# Mutations in an antibody Fv designed against a Bacteroidales OmpA family protein

The target was an OmpA family protein from Bacteroidales: MPLGRSLGANVSVFPSSFFELGTSRLTDASQLVNLDELVRVAKKYDLYVKVTSAADSTTGTTNIKNALSVLQADYIASELNKRGLPTDRIIKNSKGGISDYVPTETNRYTKVELFFRN

Starting Fv, numbered sequentially along each chain: VH: EVKLQESGGGLVQPGGSMKLSCVASGFTFNIYEMSWVRQSPEKGLEWVAEISMPLFKYATHYAESVKGKFIISRDDSKSRLYLQMNSLRAEDTGIYYCVLTFLLRAELYYWGQGTSVTVSS VL: DIQLTQSPAFMAASPGEKVTITCSVSSSVSYARIHWYQQKSETSPKPWIYGTSNLHSGVPVRFSGSGSGTSYSLTISSMEAEDAATYYCQQLGEDTWTFGGGTKLEIK

Computed backbone of the complex, before any changes:
């Protein structure tokens, strides 16, 4: 998939605290309003949307965390598609376990970014 | 705090021209769209025009009622938005608001106080 | 082109009454988001409700928004004098904005 450059700082990030513990369900569905705007912008300017999920590499339940972060990314991709973004404009990327950030829990997230077509 | 200040309104005769200005301040984000919205007693709120940012080649869009008459522009070095209004008619009378939206922030819509435009013979 | 029709254009309510203002969209959209504005005399419109049901900061909890498809509403559970204002709905398209005609709400 040829992606152009990112739109940068205008990303939506759903850290693990936005999801109910052990699920792909949001603690507050009002957080989805930013996806409405993201889809509008992606359609208006003919952009791709990349959904990236990551899990924490420091716990002993790697398979469960990888599965849950994939489900969280799938949930967000489904919400984008419901809002009218075609699936061929939605790119999912699962990073698995990472330790890029401190404190450790900040390595668990789902991130939604806009990219130019290339 | 985001601040928007319009200027340039006043009284103008039908067929005349007028240029509105809006100065934006109080933010550091550089990815935002700007729009003009007008209000009259007869039509209520009416979107007039928008201009995008350099990343999208300053794309513009106009309401059909003003296409060909009005020209929206921006000067990012001065944080200013403009609306050149030509061939003015009585129907263009109203309060003109500068509206700033930060890209991808659905809750961040900022309105100025408005500048009054009266087209009257 | 999408058109928004607000109803009623004018109404009055006594303190404590429930108020419902509607916004009809001319064609069904699969996942529409409607914004609401409150405007008082001599001031600019204030963002009030965004994304159909989310209250802006500082908006009293007696306000709520709801709707789907072609029918949306703003509700005040118990009218207060300070709620007297004109309310506008707005639909956000890809590159245009459409406003409803407004509902002027007065206190009895």
């Amino acid at each position: 998939m040829p992606l152009g450059r990112s739109l940068g700082a205008n990303v939506s990030v759903f850290p693990s605290s936005f999801f109910e513990l052990g699920t792909s369900r949001l603690t507050d569905a009002s957080q989805l309003v930013n996806l409405d705007e993201l889809v509008r912008v992606a359609k208006k300017y003919d952009l791709y949307v990349k959904v990236t999920s990551a899990a924490d590499s420091t716990t002993g339940t790697t398979n469960i965390k990888n599965a849950l972060s994939v489900l969280q990314a799938d949930y967000i991709a489904s919400e984008l598609n419901k809002r009218g973004l075609p699936t061929d404009r939605i790119i999912k990327n699962s990073k698995g376990g990472i330790s890029d950030y401190v404190p450790t829990e900040t390595n668990r997230y789902t991130k939604v970014e806009l990219f130019f077509r290339n | 705090e985001v601040k928007l200040q319009e200027s340039g309104g006043g009284l103008v005769q039908p067929g005349g021209s007028m240029k509105l200005s809006c100065v934006a301040s109080g933010f550091t984000f550089n990815i935002y769209e700007m729009s003009w919205v007008r209000q009259s007693p007869e039509k209520g709120l009416e979107w007039v025009a928008e201009i995008s940012m350099p990343l999208f080649k300053y794309a513009t869009h106009y309401a059909e009622s003003v296409k060909g008459k009005f020209i929206i522009s921006r000067d990012d070095s001065k944080s200013r938005l403009y609306l050149q209004m030509n061939s003015l008619r009585a129907e263009d009378t109203g309060i003109y608001y500068c509206v700033l939206t930060f890209l991808l922030r659905a809750e961040l819509y900022y309105w100025g106080q408005g500048t009054s435009v009266t087209v009257s013979s | 082109d999408i058109q928004l029709t607000q109803s009623p254009a004018f109404m009055a309510a006594s303190p404590g009454e429930k108020v419902t203002i509607t916004c009809s969209v001319s064609s069904s959209v699969s996942y529409a988001r409607i914004h609401w504005y409150q405007q008082k005399s001599e001031t600019s419109p204030k963002p009030w409700i965004y994304g159909t049901s989310n209250l802006h900061s500082g908006v009293p909890v007696r306000f709520s928004g709801s709707g789907s498809g072609t029918s949306y509403s703003l509700t005040i559970s118990s009218m207060e004098a300070e709620d007297a204002a004109t309310y506008y709905c707005q639909q956000l398209g890809e590159d245009t904005w459409t406003f409803g005609g407004g509902t002027k709400l007065e206190i009895k």

All structures and effects on binding described here were computed, and none was measured.

## Candidate 1: heavy L55I + light L92R + light D95Y

This triple mutation came out ahead of the starting Fv in the prediction and became the template. In CDR-L3, light Tyr95 packed against target Lys44, which the aspartate had only grazed; an aromatic ring can shelter the aliphatic stem of a lysine. Light Arg92 kept the leucine's contact with target Arg40 despite their like charges, and heavy Ile55 in CDR-H2 still met target Phe116. The tyrosine was a plausible source of the gain, but no mutation was tested alone.

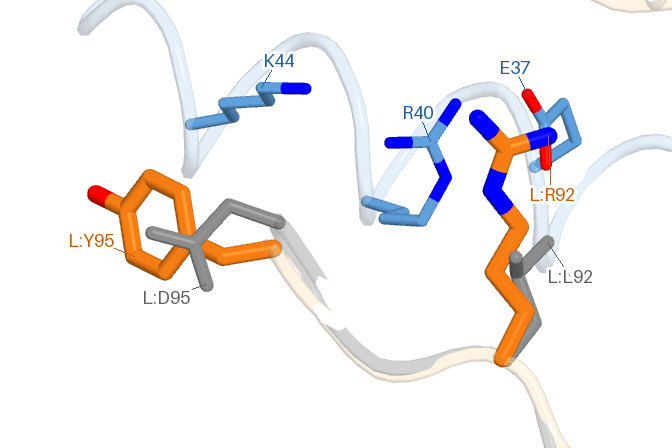
Light L92R + D95Y, with old side chains in gray, new ones in orange, and target Glu37, Arg40 and Lys44 in blue. These views use one predicted model apiece and draw its polar contacts as dashes; some don't hold up in repeat predictions, and the text doesn't count them.

## Candidate 2: light S30N + T52A + N54L

The prediction put these three mutations ahead of the template, and all were carried forward. In CDR-L2, light Asn54 had merely brushed the target, whereas Leu54 lay against its helical residues Ala29, Ser30 and Val33, a largely nonpolar patch suited to leucine. Light Asn30 in CDR-L1 made only marginal contacts, and light residue 52 had no stable partner before or after. Light Ala32 also gained contact with target Val33 and Asp36, while light Tyr31 left target Arg83. The benefit could not be assigned to the leucine alone.

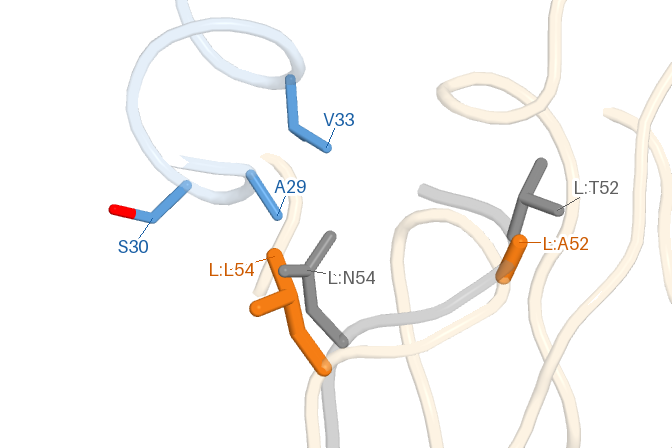
Light N54L + T52A with target Ala29, Ser30 and Val33.

## Candidate 3: light N30W + Y31L + E94Y

This combination finished level with the template and was not kept. Light Trp30 reached target Asp36, Lys82 and Arg83, while light Leu31 remained as peripheral as the tyrosine before it. In CDR-L3, light Tyr94 replaced the salt bridge to target Lys43 with a hydrogen bond and leaned on target Arg40. Light Tyr50 lost contact with target Val33, so gains and losses may have cancelled.

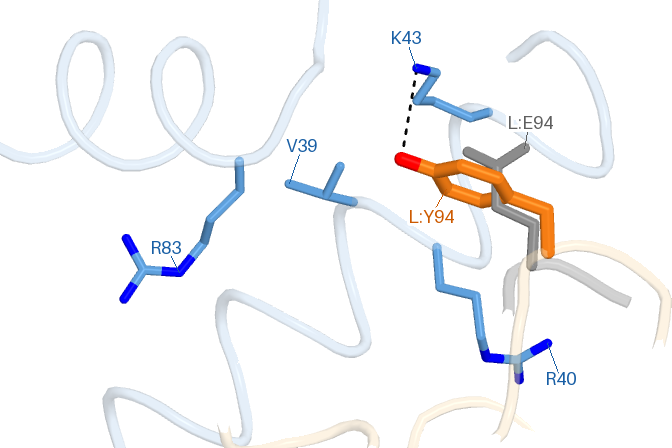
Light E94Y with target Val39, Arg40, Lys43 and Arg83.

## Candidate 4: heavy R105Y

Heavy R105Y, in CDR-H3, fell behind in the prediction and was discarded. The arginine had skimmed target Glu37, and the tyrosine only skimmed target Val11 and Asn34. Light Tyr50, Leu54 and Glu94 lost packing against target Val33, Ala29 and Lys43, respectively. Removing a positive charge near the glutamate, or disturbing how the light chain sat, may have caused the decline.

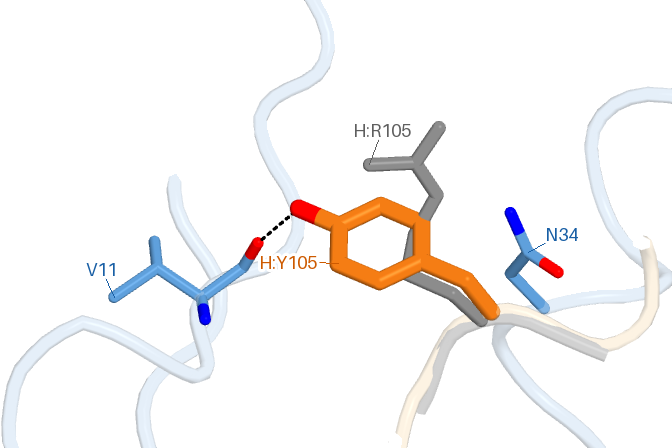
Heavy R105Y with target Val11 and Asn34, the old binder superimposed on the new pose.

## Candidate 5: light E94I

Light E94I made no clear difference to the prediction, and the template stood. Isoleucine gave up the salt bridge to target Lys43 but kept the backbone hydrogen bond to target Arg40, and packed along both residues and Lys44. The salt bridge from light Arg33 to target Asp36 also disappeared. Nonpolar contact with the long basic side chains may have compensated.

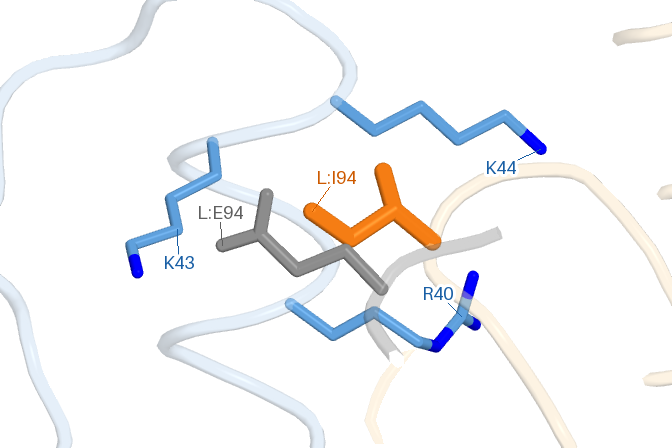
Light E94I with target Arg40, Lys43 and Lys44.

## Candidate 6: light R33L + G51R + E94V

Together these mutations came out behind in the prediction and were dropped. Light Leu33 in CDR-L1 touched target Asp36 and Glu37 but could not reproduce the arginine's salt bridge to Asp36. Light Val94 likewise retained packing on target Lys43 without the charge pair. In CDR-L2, light Arg51 met target Val33 and hydrogen-bonded to Asn34, but light Tyr50 lost target Val33, and light Leu54 lost target Ala29 and Ser30. Crowding at the former glycine and the missing salt bridges were both possible causes.

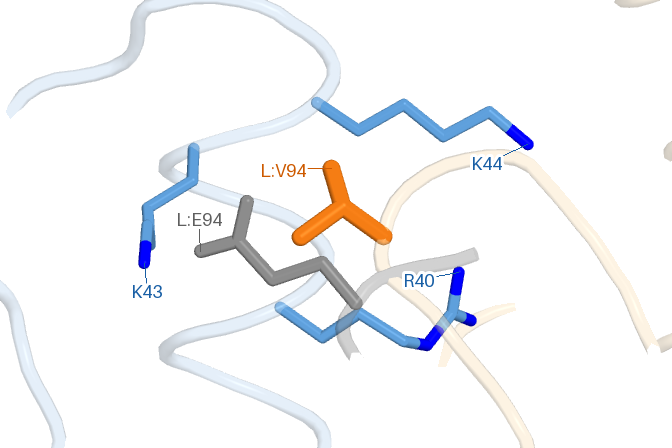
Light E94V with target Arg40, Lys43 and Lys44.

## Candidate 7: light H56Y

With light H56Y, the prediction was essentially unchanged, and the histidine was retained. Neither side chain at this CDR-L2 position made lasting contact with the target, consistent with the neutral result.

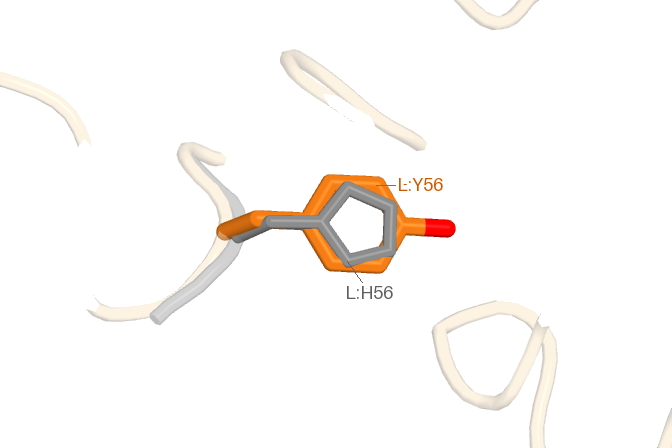
Light H56Y, with no target residue near enough to be drawn.

## Candidate 8: heavy I55Y

The prediction placed heavy I55Y behind the template, so it was not adopted. In the template, heavy Ile55 rested on target Val13; the tyrosine instead met target Phe116, and light Glu94 lost its packing against target Lys43. Leucine and isoleucine had both contacted Phe116 in earlier models, so the larger ring seemed a likelier problem than the change of partner.

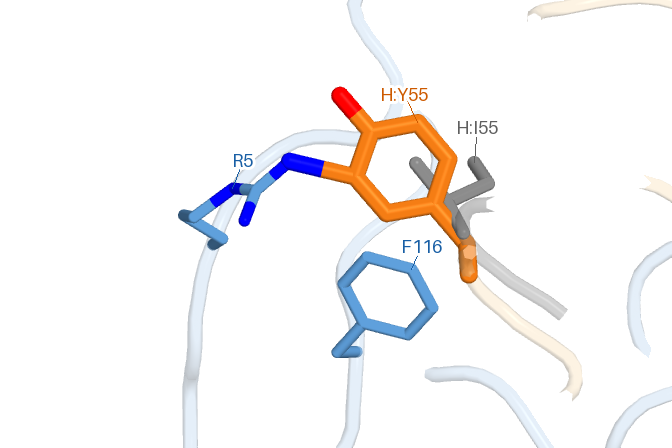
Heavy I55Y with target Arg5 and Phe116, the old binder superimposed on the new pose.

## Candidate 9: heavy A106P

Heavy A106P moved ahead in the prediction and became the new template. Where the CDR-H3 alanine had scarcely reached target Val33, proline packed against both Val33 and Glu37. Heavy Leu104 gained a backbone hydrogen bond to target Glu37, heavy Leu103 reached target Tyr45, and light Asn30 settled against target Asp36. Light Arg92 no longer lay near the like charge of target Lys44, although light Glu94 lost its backbone hydrogen bond to target Arg40. Because proline restricts the backbone, it may have held the loop in a better-fitting shape as well as adding contact.

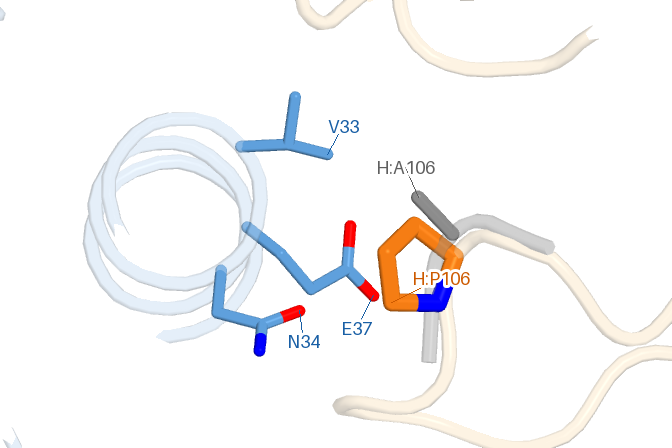
Heavy A106P with target Val33, Asn34 and Glu37.

## Candidate 10: heavy S52L + heavy L103I + light Y50W

This set ended up behind in the prediction and was rejected. Heavy Leu52 in CDR-H2 still touched target Tyr45 but lacked the serine's hydrogen bond to it. Heavy Ile103 in CDR-H3 kept target Val41 while exchanging Phe14 and Tyr45 for Leu7, and heavy Met53 also lost target Phe14. In the framework, light Trp50 added target Ser30 to the existing Val33 contact. A poorer fit around the two target aromatics may have outweighed the additions, although the mutations were not separated.

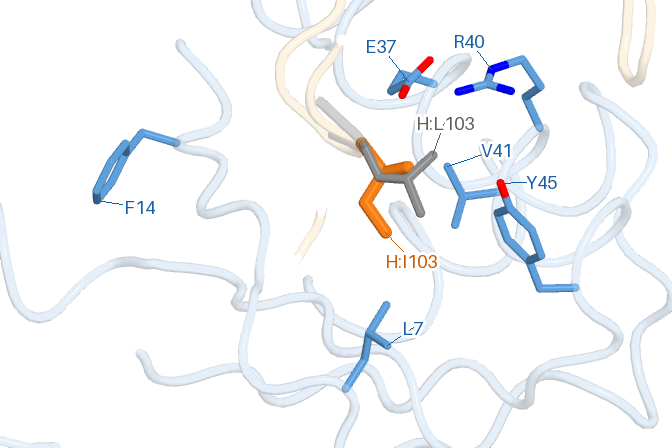
Heavy L103I with target Leu7, Phe14, Glu37, Arg40, Val41 and Tyr45.

## Candidate 11: light E94I

On the proline-containing template, light E94I again came out level and was not retained. The salt bridge to target Lys43 gave way to a backbone hydrogen bond with Arg40 and added packing on Lys44. Heavy Met53 and Leu103 lost contact with target Phe14, and Leu103 with target Tyr45, at no net predicted cost.

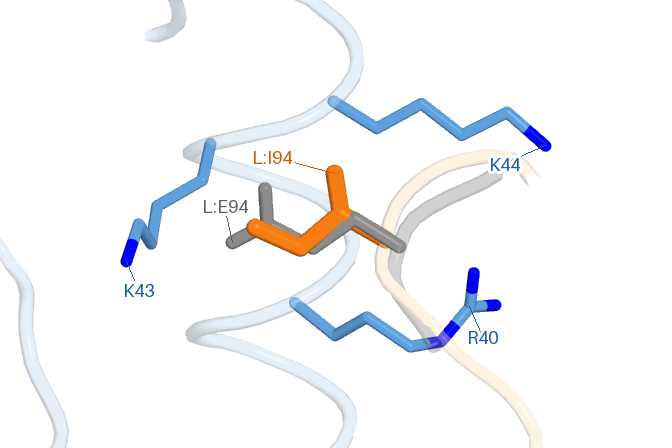
Light E94I beside target Arg40, Lys43 and Lys44.

## Candidate 12: light I34L

Light I34L was neither ahead nor behind in the prediction, leaving the template unchanged. This CDR-L1 position had no stable target contact with either side chain. Elsewhere, light Asn30 switched from packing to hydrogen bonding with target Asp36, and light Glu94 disengaged from target Lys43, again suggesting that this salt bridge was dispensable.

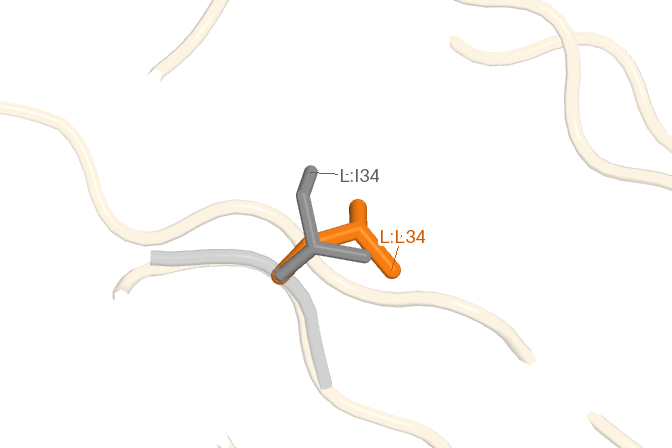
Light I34L, with no target residue close enough to be shown.

## Candidate 13: light N30W + Y50R + G51Y

These mutations left the candidate behind in the prediction and were not kept. Light Trp30 only grazed target Asp36, against which the asparagine had packed, and light Arg50 lost the tyrosine's contact with target Val33. Light Tyr51 packed on target Val33 and Glu37 and hydrogen-bonded to the latter. The pose shifted, with heavy Leu104 losing its backbone hydrogen bond to target Glu37 and heavy Met53 and Leu103 leaving target Phe14. As in candidate 6, bulk at light position 51 may have contributed.

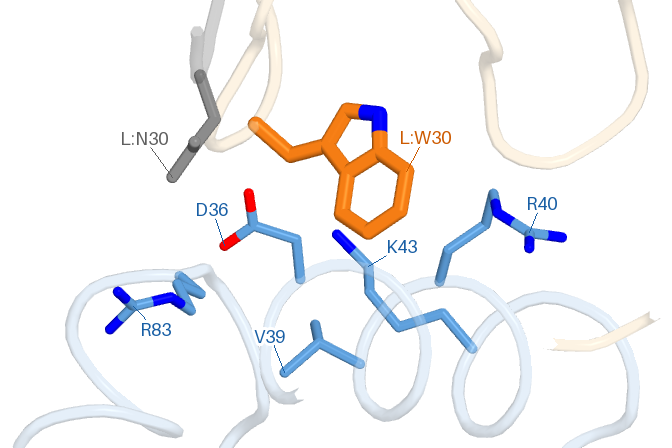
Light N30W with target Asp36, Val39, Arg40, Lys43 and Arg83, the old binder superimposed on the new pose.

## Candidate 14: heavy F102L

Heavy F102L roughly tied with the template in the prediction, and the phenylalanine stayed. This CDR-H3 residue exchanged contact with target Pro15 for contact with Phe14, apparently an even trade between nonpolar partners.

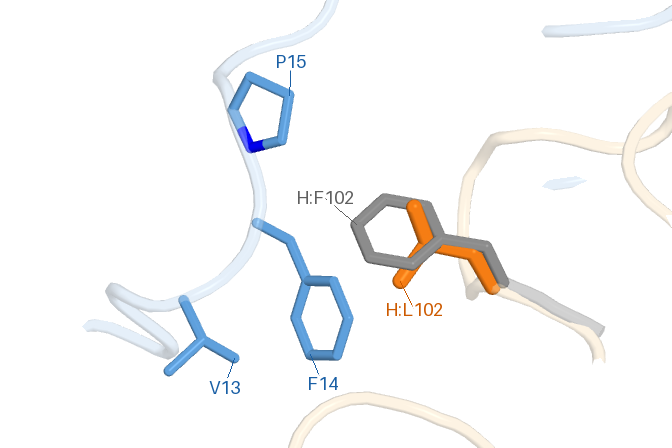
Heavy F102L with target Val13, Phe14 and Pro15.

## The final design and what the predictions favored

Candidate 9 was the best design overall: VH: EVKLQESGGGLVQPGGSMKLSCVASGFTFNIYEMSWVRQSPEKGLEWVAEISMPIFKYATHYAESVKGKFIISRDDSKSRLYLQMNSLRAEDTGIYYCVLTFLLRPELYYWGQGTSVTVSS VL: DIQLTQSPAFMAASPGEKVTITCSVSSSVNYARIHWYQQKSETSPKPWIYGASLLHSGVPVRFSGSGSGTSYSLTISSMEAEDAATYYCQQRGEYTWTFGGGTKLEIK

It carried heavy L55I + A106P and light S30N + T52A + N54L + L92R + D95Y. It came out far ahead of the starting Fv in the prediction, with moderate confidence in the modelled interface.

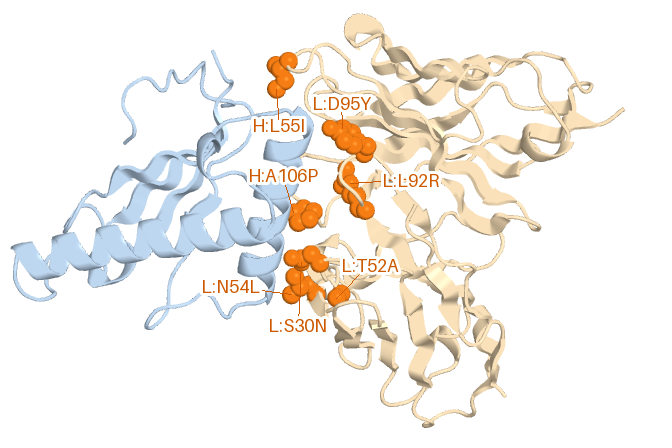
The final complex, with the target in pale blue, the binder in pale orange and side chains that differ from the start as orange spheres.

The predictions favored nonpolar contacts from CDR-H3, with heavy Leu103 and Leu104 covering target Phe14, Leu38, Val41, Tyr45 and Leu114. Heavy Pro106, against target Val33 and Glu37, gave the only gain traced to a single mutation. In the final model, heavy Glu33 and Glu50 paired with target Lys44, the small hydroxyl side chain of heavy Ser52 hydrogen-bonded to target Tyr45, and aromatic heavy Phe56 covered target Tyr45, Leu47 and Phe116. None of these four was tested individually.

On the light chain, the favored designs placed nonpolar Leu54 against target Ala29 and Val33, basic Arg33 against target Asp36, and aromatic Tyr95 against target Lys44. Light position 94 accepted glutamate or isoleucine about equally. The predictions disfavored tyrosine at heavy positions 55 and 105. They also disfavored combinations that replaced light Gly51 with a large side chain or removed the heavy Ser52 hydrogen bond, although neither effect was isolated.